# Shaping a nanobody against a universal stress protein

Our target is a universal stress protein: MTPYVLTVDAGTQDLRAADHLLLTLAAELALPEGTFGCTHLVRGDRPRVALSFAVESQEVLDAAREWLTAKGYEVTDGAPDEAGRAVLYPGSEALTGTLTIAELLSGSAIDRVTVLGAGSETAAETSVVTRDHIRPQWQNGELVLAVMPAAGGTLVPFEVPAPTPCCADH

Our starting binder is this nanobody: QLQLVESGGGLVQAGGSLRLSCTASGSTYWMGWFRQGPGKEREFVASIWVDDGTTYYVDSVKGRFTISRDNAKNTLYLQMNSLKSEDTAVYYCAATDRQWDPEGVHWGKGTRVTVSS

Backbone model:
Amino acid sequence: MTPYVLTVDAGTQDLRAADHLLLTLAAELALPEGTFGCTHLVRGDRPRVALSFAVESQEVLDAAREWLTAKGYEVTDGAPDEAGRAVLYPGSEALTGTLTIAELLSGSAIDRVTVLGAGSETAAETSVVTRDHIRPQWQNGELVLAVMPAAGGTLVPFEVPAPTPCCADH
Amino acid sequence: QLQLVESGGGLVQAGGSLRLSCTASGSTYWMGWFRQGPGKEREFVASIWVDDGTTYYVDSVKGRFTISRDNAKNTLYLQMNSLKSEDTAVYYCAATDRQWDPEGVHWGKGTRVTVSS
């Protein structure tokens, strides 16, 4: 069963603002556990960040669409692409401090951890210093966290807590 | 599409210095250096986020290596000081043209660094 998905385009150009809005809307809508909230880069001359919400019931989706539309948001059915960057997902709130790969996988919706530049599997007991900011990405139907090697045999996420804005002026 | 061309590798005495360069053919978002020593897996060395200049280093190179970038030239640098024999490797430039797409990482062909005692 394909989840029910809405796209919200609030014109945000900054990932921090997009994350904040996403989490705010999810809370105001009282979206249930199991919801995925993602950001998506809308490419073009001025990149923008759209939001998506994926829920498991038509009733939740319909209520969300009605509420968002009444608030003046631009809402469309479906996701903008298949490569969403997940901000809200099952287990996401517990991904703090230092966790092993095994703990990340067992405690959240993350399906796979991939290590940049590694040619072999990384042990499940390897520690990831999360910096309390874990933003996995959808890749071919899997939720994948990209990490890179760091001090003392640990890993750090590819994305840092203060990510560079997608629409940077250079 | 995005092409990365490394240069600056060579033979250097232990304790010496070397500067690697990597020129990108287009826009980049994240850039980094990886290395692969003889008989070893490729490992992360250092990275930089293009827009805000945030850097990360593996512990074995902190204080000795400095990653930097010239935005106007679209060129990434790795200044390597106090080189050790353990730094002998092929060094690879890596870059993304998107903020969070690790499968979209583009790789250079590498430049060899040999540190002799």
């Amino acid at each position: 069963m394909t989840p029910y998905v809405l796209t919200v385009d609030a014109g945000t150009q900054d990932l921090r603002a997009a994350d904040h809005l996403l989490l705010t809307l999810a809370a105001e809508l009282a979206l249930p556990e199991g919801t995925f909230g993602c950001t998506h880069l809308v490419r073009g001359d001025r990149p923008r960040v759209a939001l998506s919400f994926a829920v498991e019931s038509q009733e939740v989706l319909d209520a969300a669409r009605e509420w968002l539309t009444a608030k003046g948001y631009e809402v469309t059915d479906g996701a903008p692409d298949e490569a969403g960057r997940a901000v809200l997902y099952p287990g996401s709130e517990a991904l703090t401090g230092t966790l092993t790969i095994a703990e990340l996988l067992s405690g959240s919706a993350i399906d796979r951890v991939t290590v940049l530049g590694a040619g072999s599997e990384t042990a499940a007991e390897t520690s990831v210093v999360t910096r309390d900011h874990i933003r996995p990405q959808w890749q071919n139907g899997e939720l994948v966290l990209a990490v890179m090697p760091a001090a003392g045999g640990t890993l750090v996420p590819f994305e840092v807590p203060a990510p560079t804005p997608c629409c940077a002026d250079h | 599409q995005l092409q990365l061309v490394e240069s600056g590798g060579g033979l250097v005495q232990a304790g010496g210095s070397l500067r690697l360069s990597c020129t990108a053919s287009g826009s980049t978002y994240w850039m980094g250096w990886f290395r692969q020593g003889p008989g070893k897996e490729r490992e992360f060395v250092a990275s930089i986020w293009v827009d805000d200049g945030t850097t990360y280093y593996v512990d074995s190179v902190k204080g000795r290596f400095t990653i930097s970038r010239d935005n106007a030239k679209n060129t990434l640098y790795l200044q390597m000081n106090s080189l050790k024999s353990e730094d002998t490797a092929v060094y690879y430039c890596a870059a993304t043209d998107r903020q969070w797409d690790p499968e979209g990482v583009h790789w250079g062909k590498g430049t060899r660094v040999t540190v002799s005692s």

Let's look at the site, numbering each chain sequentially rather than by an antibody scheme. The target offers a hydrophobic patch of L116, M148, P149, F158 and V160, met largely by the binder's aromatic residues. Nearby, binder W100 lies against target L15, L41, R85 and Q137.

Every structure and binding effect here, however plausible, is computed rather than measured. Each step makes swaps in the best design so far, the incumbent.

## Step 1: Positions 51 and 105

We swap D to G at position 51 and V to L at 105. The aspartate grazes target T164 and H170; the valine contacts target L116. Predicted affinity increases, and we keep both swaps.

The binder shifts, with G51 making no lasting contact and L105 still against target L116. Leucine's longer reach may help, but we can't separate the swaps.

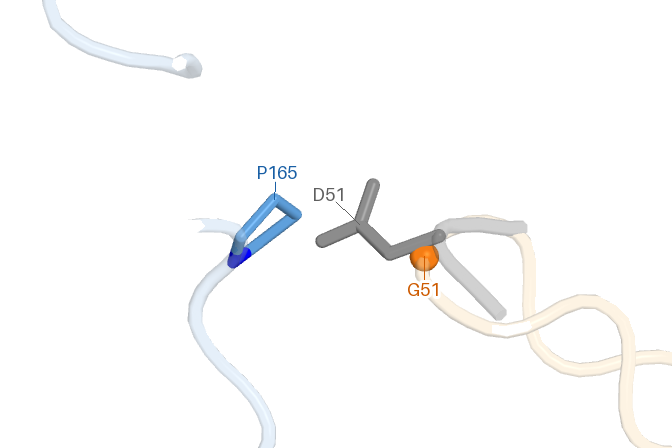
D to G at 51 near target P165, with the old binder overlaid on the new pose (old side chain gray, new orange, target blue). Each close-up shows one of several predicted models, with close polar atoms joined by dashes; the text counts only contacts that most of the models share.

## Step 2: Positions 51, 99 and 105

Next come G to D at 51, Q to L at 99 and L to V at 105. The glycine has no steady partner, the glutamine touches target L15, and the leucine target L116. This variant comes out behind in the prediction.

Binder L99 still meets target L15, but V105 loses steady contact. Undoing the earlier swaps may explain the drop.

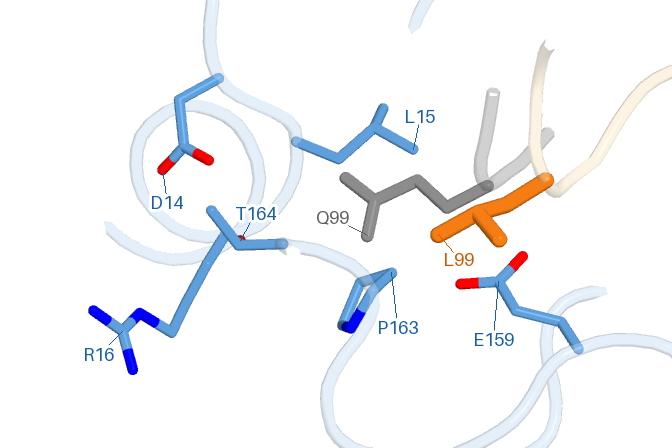
Q to L at 99, with target L15, E159 and P163.

## Step 3: Positions 98 and 105

Now take R to G at 98 with L to V at 105. The arginine brushes target L41; the leucine rests on target L116. The predicted effect is negative.

Valine keeps that contact, while glycine has no regular partner. A looser binder loop or the shorter side chain at 105 could be responsible.

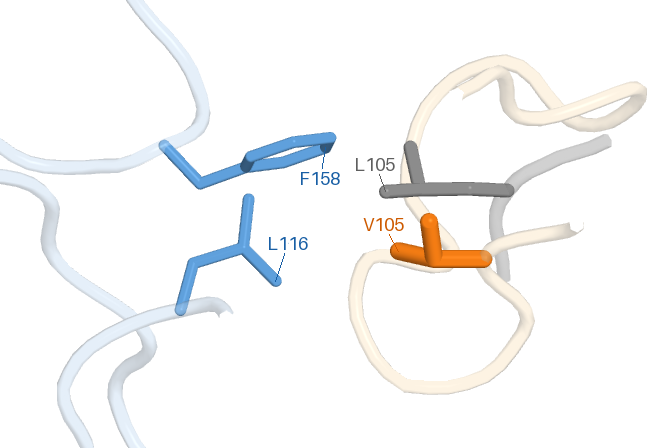
L to V at 105, with target L116 and F158.

## Step 4: Position 47

We swap S to Y at position 47, where serine only just reaches target M148. Predicted affinity increases greatly, giving us a new incumbent.

The tyrosine lies against target M148 and hydrogen-bonds to the backbone of target P149. It probably fills space that serine leaves empty, outweighing losses such as binder Y56's hydrogen bond to target R131.

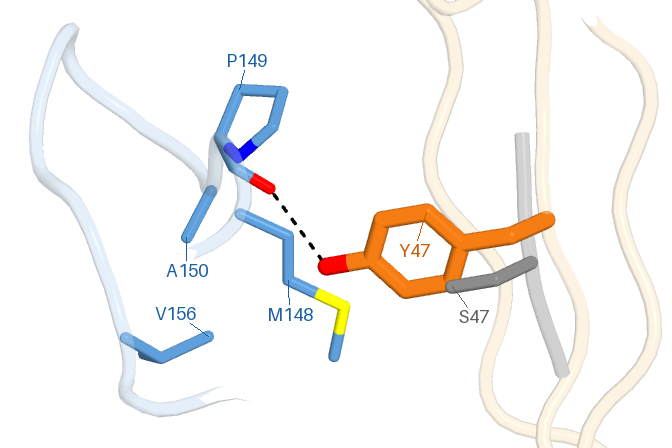
S to Y at 47, with target M148, P149, A150 and V156.

## Step 5: Positions 56, 99 and 100

Consider Y to W at 56, Q to F at 99 and W to Y at 100. The tyrosine touches target P149 and A150, the glutamine hydrogen-bonds to target V160's backbone, and the tryptophan to target Q137. Predicted affinity decreases.

Both bonds go. Binder Y100 bonds to target L41's backbone instead but misses target T39 and H40. Its ring may be too small, though binder F99 also makes only faint contact.

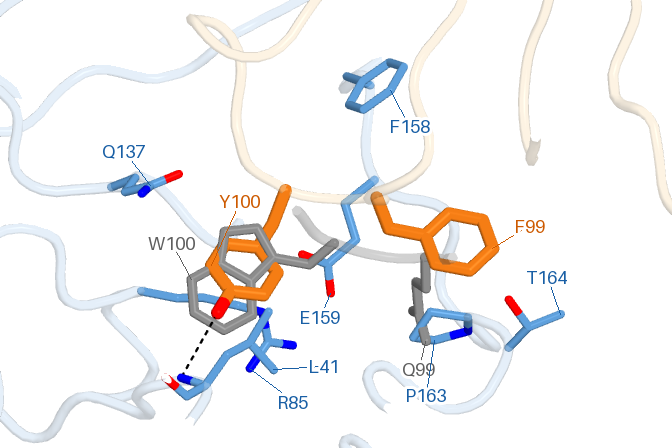
W to Y at 100 and Q to F at 99, with target L41, R85, Q137 and E159.

## Step 6: Positions 99 and 102

Here Q to F at 99 accompanies P to V at 102. The glutamine engages target E159 and V160, the proline target L41 and Q137. The predicted effect is strongly negative.

The binder repositions, putting F99 on target L15 and P163, and V102 on target A146 and F158. Binder Y47 and W100 lose their hydrogen bonds, which the new hydrophobic contacts apparently can't replace.

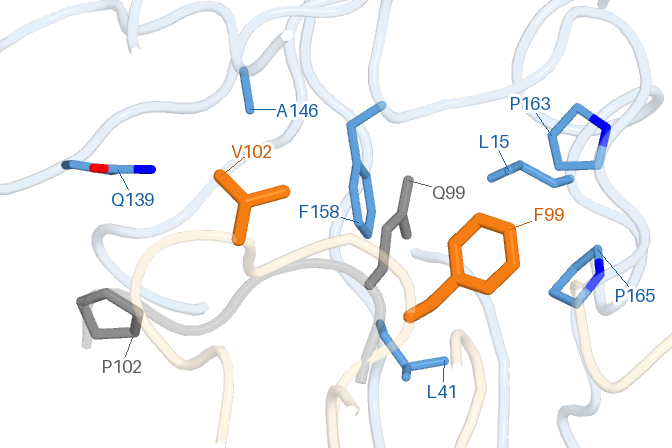
Q to F at 99 and P to V at 102, old binder overlaid on the new pose, with target L15, A146, F158 and P163.

## Step 7: Position 98

What about R to V at 98, where arginine lightly touches target L41? The variant falls far behind in the prediction.

Valine finds no stable partner; binder P102 loses target L41, and binder L105 loses target F158. Arginine's slight contact hardly explains so much, so perhaps branched valine disturbs the loop's shape.

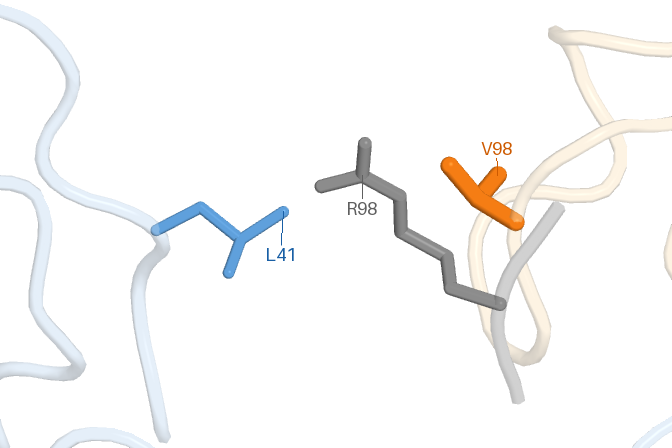
R to V at 98, with target L41.

## Step 8: Position 103

We reverse a charge with E to R at 103, where glutamate skims target R43. Predicted affinity decreases.

The arginine hydrogen-bonds to target Q137 and the backbones of target A83 and W138. However, binder Q99 lets go of target E159 and V160, and binder W100 of target H40. The new bonds seem to come at the neighbors' expense.

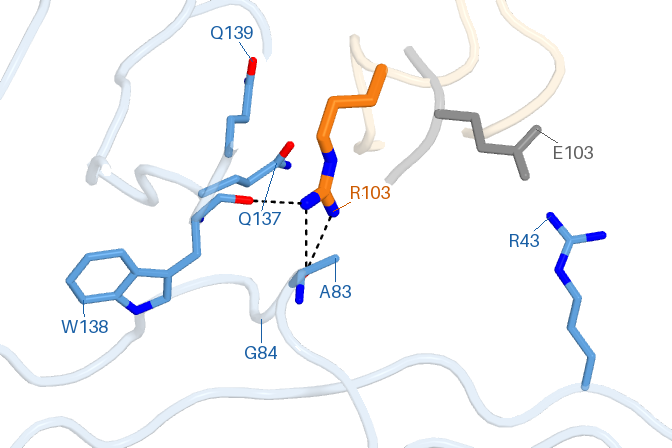
E to R at 103, with target R43, A83, Q137 and W138.

## Step 9: Positions 29, 52 and 105

The swaps are Y to R at 29, D to S at 52 and L to Y at 105. The tyrosine grazes target V160 and P161, the aspartate has no consistent contact, and the leucine meets target L116 and F158. Predicted affinity decreases sharply.

The binder can't be placed reliably, so contacts offer no explanation.

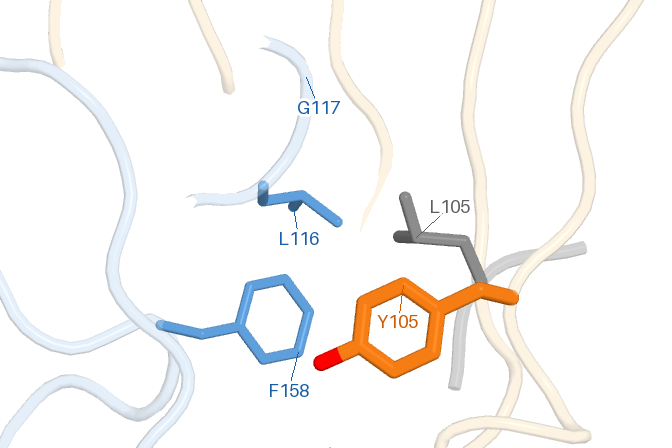
L to Y at 105, with target L116, G117 and F158.

## Step 10: Positions 30, 47 and 96

Now we have W to Y at 30, Y to H at 47 and T to S at 96. The tryptophan contacts target M148 and F158, the tyrosine target M148 and P149, and the threonine target F158. This design comes out ahead in the prediction and becomes the incumbent.

Each smaller residue keeps those partners, and histidine both bonds to and rests on target P149. Binder Y29 gains target F158, and binder W49 hydrogen-bonds to that residue's backbone. Less bulk may let this face settle closer.

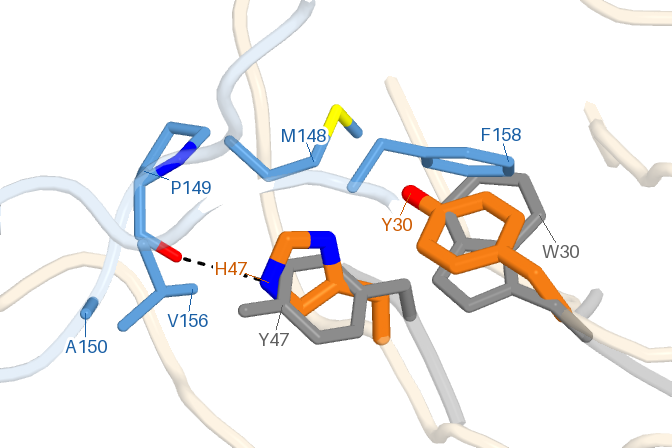
Y to H at 47 and W to Y at 30, with target M148, P149 and F158.

## Step 11: Positions 29, 98 and 101

Take Y to G at 29, R to Y at 98 and D to S at 101. The tyrosine engages target F158 and V160, the arginine target L41, and the aspartate, faintly, target Q137. The predicted effect is large and negative.

The pose moves, G29 has no steady contact, and Y98 merely brushes target R43. Losing binder Y29's ring and its hydrogen bond to target V160's backbone plausibly contributes.

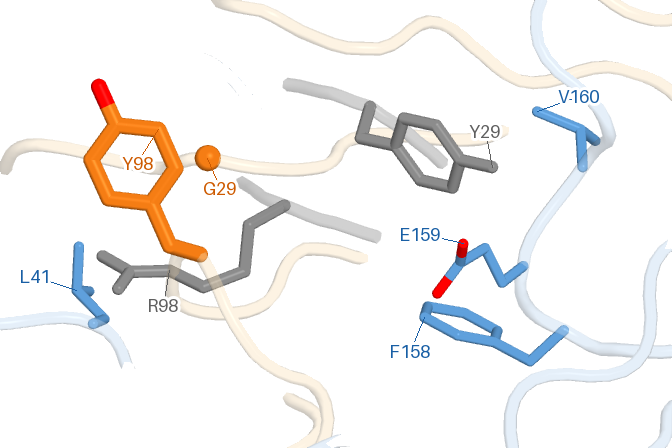
R to Y at 98 and Y to G at 29, with target L41, F158 and V160.

## Step 12: Positions 30, 96 and 102

We swap Y to S at 30, S to M at 96 and P to N at 102. The tyrosine touches target M148 and F158, the serine target F158, and the proline target Q137. In the prediction, this lands far behind.

No dependable binding arrangement emerges. Removing a ring from the hydrophobic patch is one possible cause.

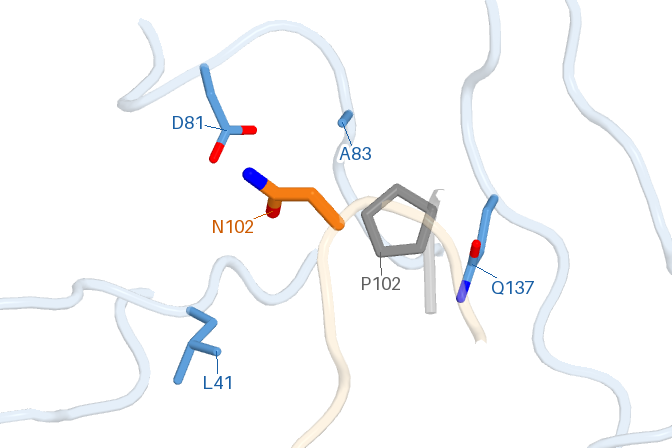
P to N at 102, with target L41, A83 and Q137.

## Step 13: Positions 29, 30 and 56

Three tyrosines change: Y to W at 29, Y to R at 30 and Y to F at 56. Together they cover target M148, A150, A151, F158 and V160. Predicted affinity decreases steeply.

Again the pose is uncertain. A charge facing target M148 and F158 could be costly, but that swap isn't isolated.

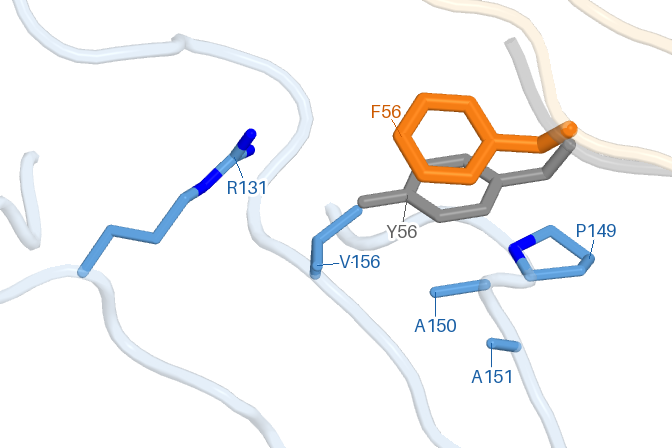
Y to F at 56, the variant overlaid on the incumbent's pose, with target R131, A150 and A151.

## Step 14: Positions 30 and 96

Next are Y to W at 30 and S to T at 96. Both old residues touch target F158, and the tyrosine also target M148. The predicted effect is strongly negative.

Those contacts survive, but binder Y29, H47 and W49 lose packing against target F158, P149 and M148, respectively. Extra bulk may prop the surfaces apart. Histidine 47 is still present, so it seems insufficient by itself to explain step 10.

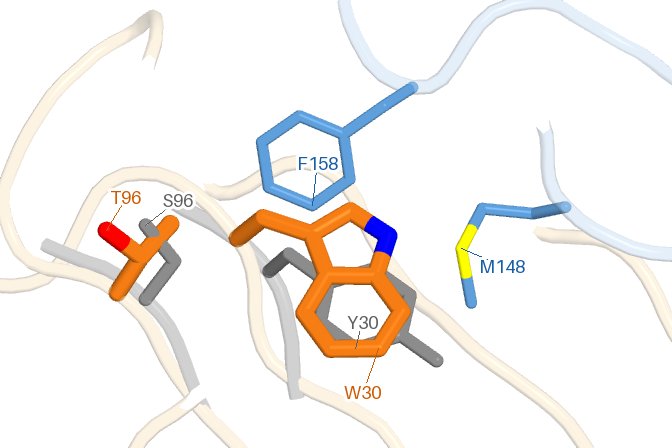
Y to W at 30 and S to T at 96, with target M148 and F158.

## Step 15: Positions 30 and 56

We pair Y to W at 30 with Y to D at 56. The first tyrosine meets target M148 and F158, the second target A150 and A151. The pair comes out far behind in the prediction.

Aspartate hydrogen-bonds to target A151's backbone, but binder H47 again loses its packing against target P149. Tryptophan is the common factor with step 14, though a charge beside alanines may also hurt.

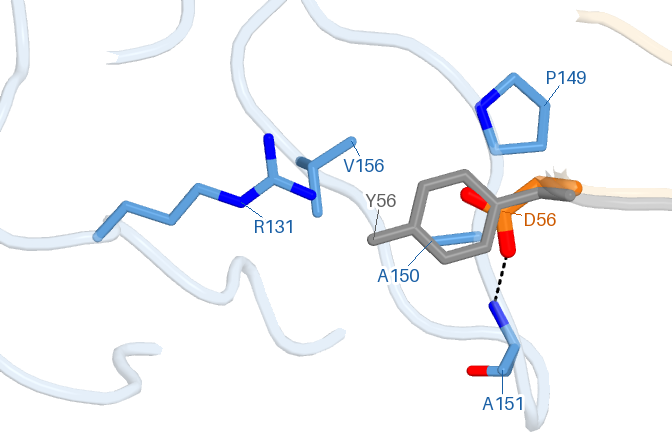
Y to D at 56, with target R131, A150 and A151.

## Step 16: Positions 29 and 96

Consider Y to F at 29 and S to P at 96. Both old residues contact target F158, and the tyrosine hydrogen-bonds to target V160's backbone. Predicted affinity decreases greatly.

Both replacements still reach target F158, but phenylalanine loses target V160. The missing hydroxyl may matter, and proline may also strain the binder's backbone.

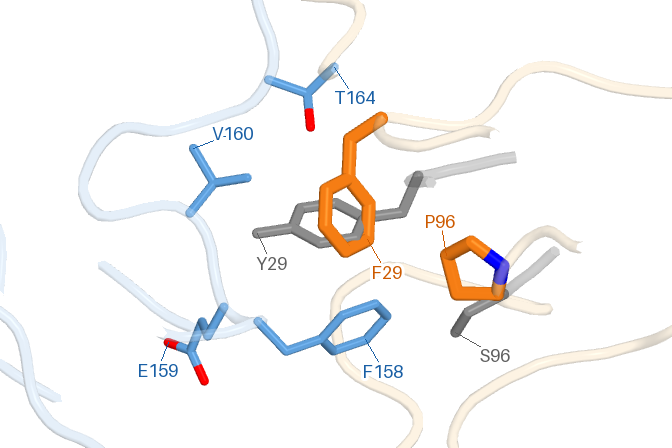
Y to F at 29 and S to P at 96, with target F158, E159 and V160.

## Step 17: Positions 30, 98 and 99

The swaps are Y to P at 30, R to K at 98 and Q to A at 99. The tyrosine rests on target M148 and F158, the arginine on target L41, and the glutamine on target L15 and E159. The predicted effect is heavily negative.

Without a trustworthy pose, we can't trace the cause.

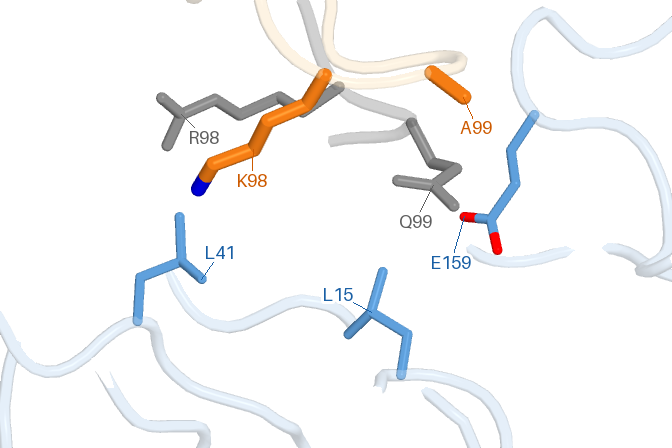
Q to A at 99 and R to K at 98, the variant overlaid on the incumbent's pose, with target L15, L41 and E159.

## What this target wants

The best design is the incumbent from step 10: QLQLVESGGGLVQAGGSLRLSCTASGSTYYMGWFRQGPGKEREFVAHIWVGDGTTYYVDSVKGRFTISRDNAKNTLYLQMNSLKSEDTAVYYCAASDRQWDPEGLHWGKGTRVTVSS

It carries Y30, H47, G51, S96 and L105, and comes out far ahead of the start in the prediction, with a confidently modelled interface.

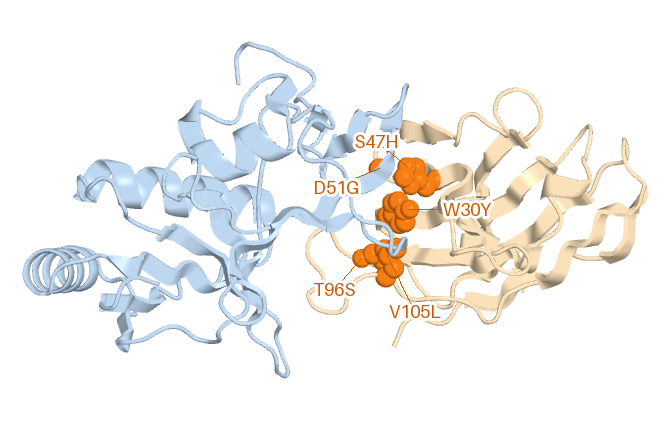
The final complex, target pale blue and binder pale orange, with side chains that differ from the start as orange spheres.

The predictions favor well-fitted rings over target M148, P149, F158 and V160, supplied by binder Y29, Y30, H47 and W49. They also favor hydrogen bonds to the target's backbone there: at binder position 47, both tyrosine and histidine provide one. Alongside H47, the smaller Y30 and S96 pairing is preferred, with leucine at 105 reaching target L116 and F158.

Around target L15, L41 and Q137, the predictions favor keeping the binder's broad W100 and its neighbors R98, Q99, P102 and E103, although most were changed only in combination.

They argue against valine at binder position 98, arginine at 103, and combinations that strip the rings from 29 or 30. Above all, they caution against swaps that keep or add local contacts while dislodging the neighbors'.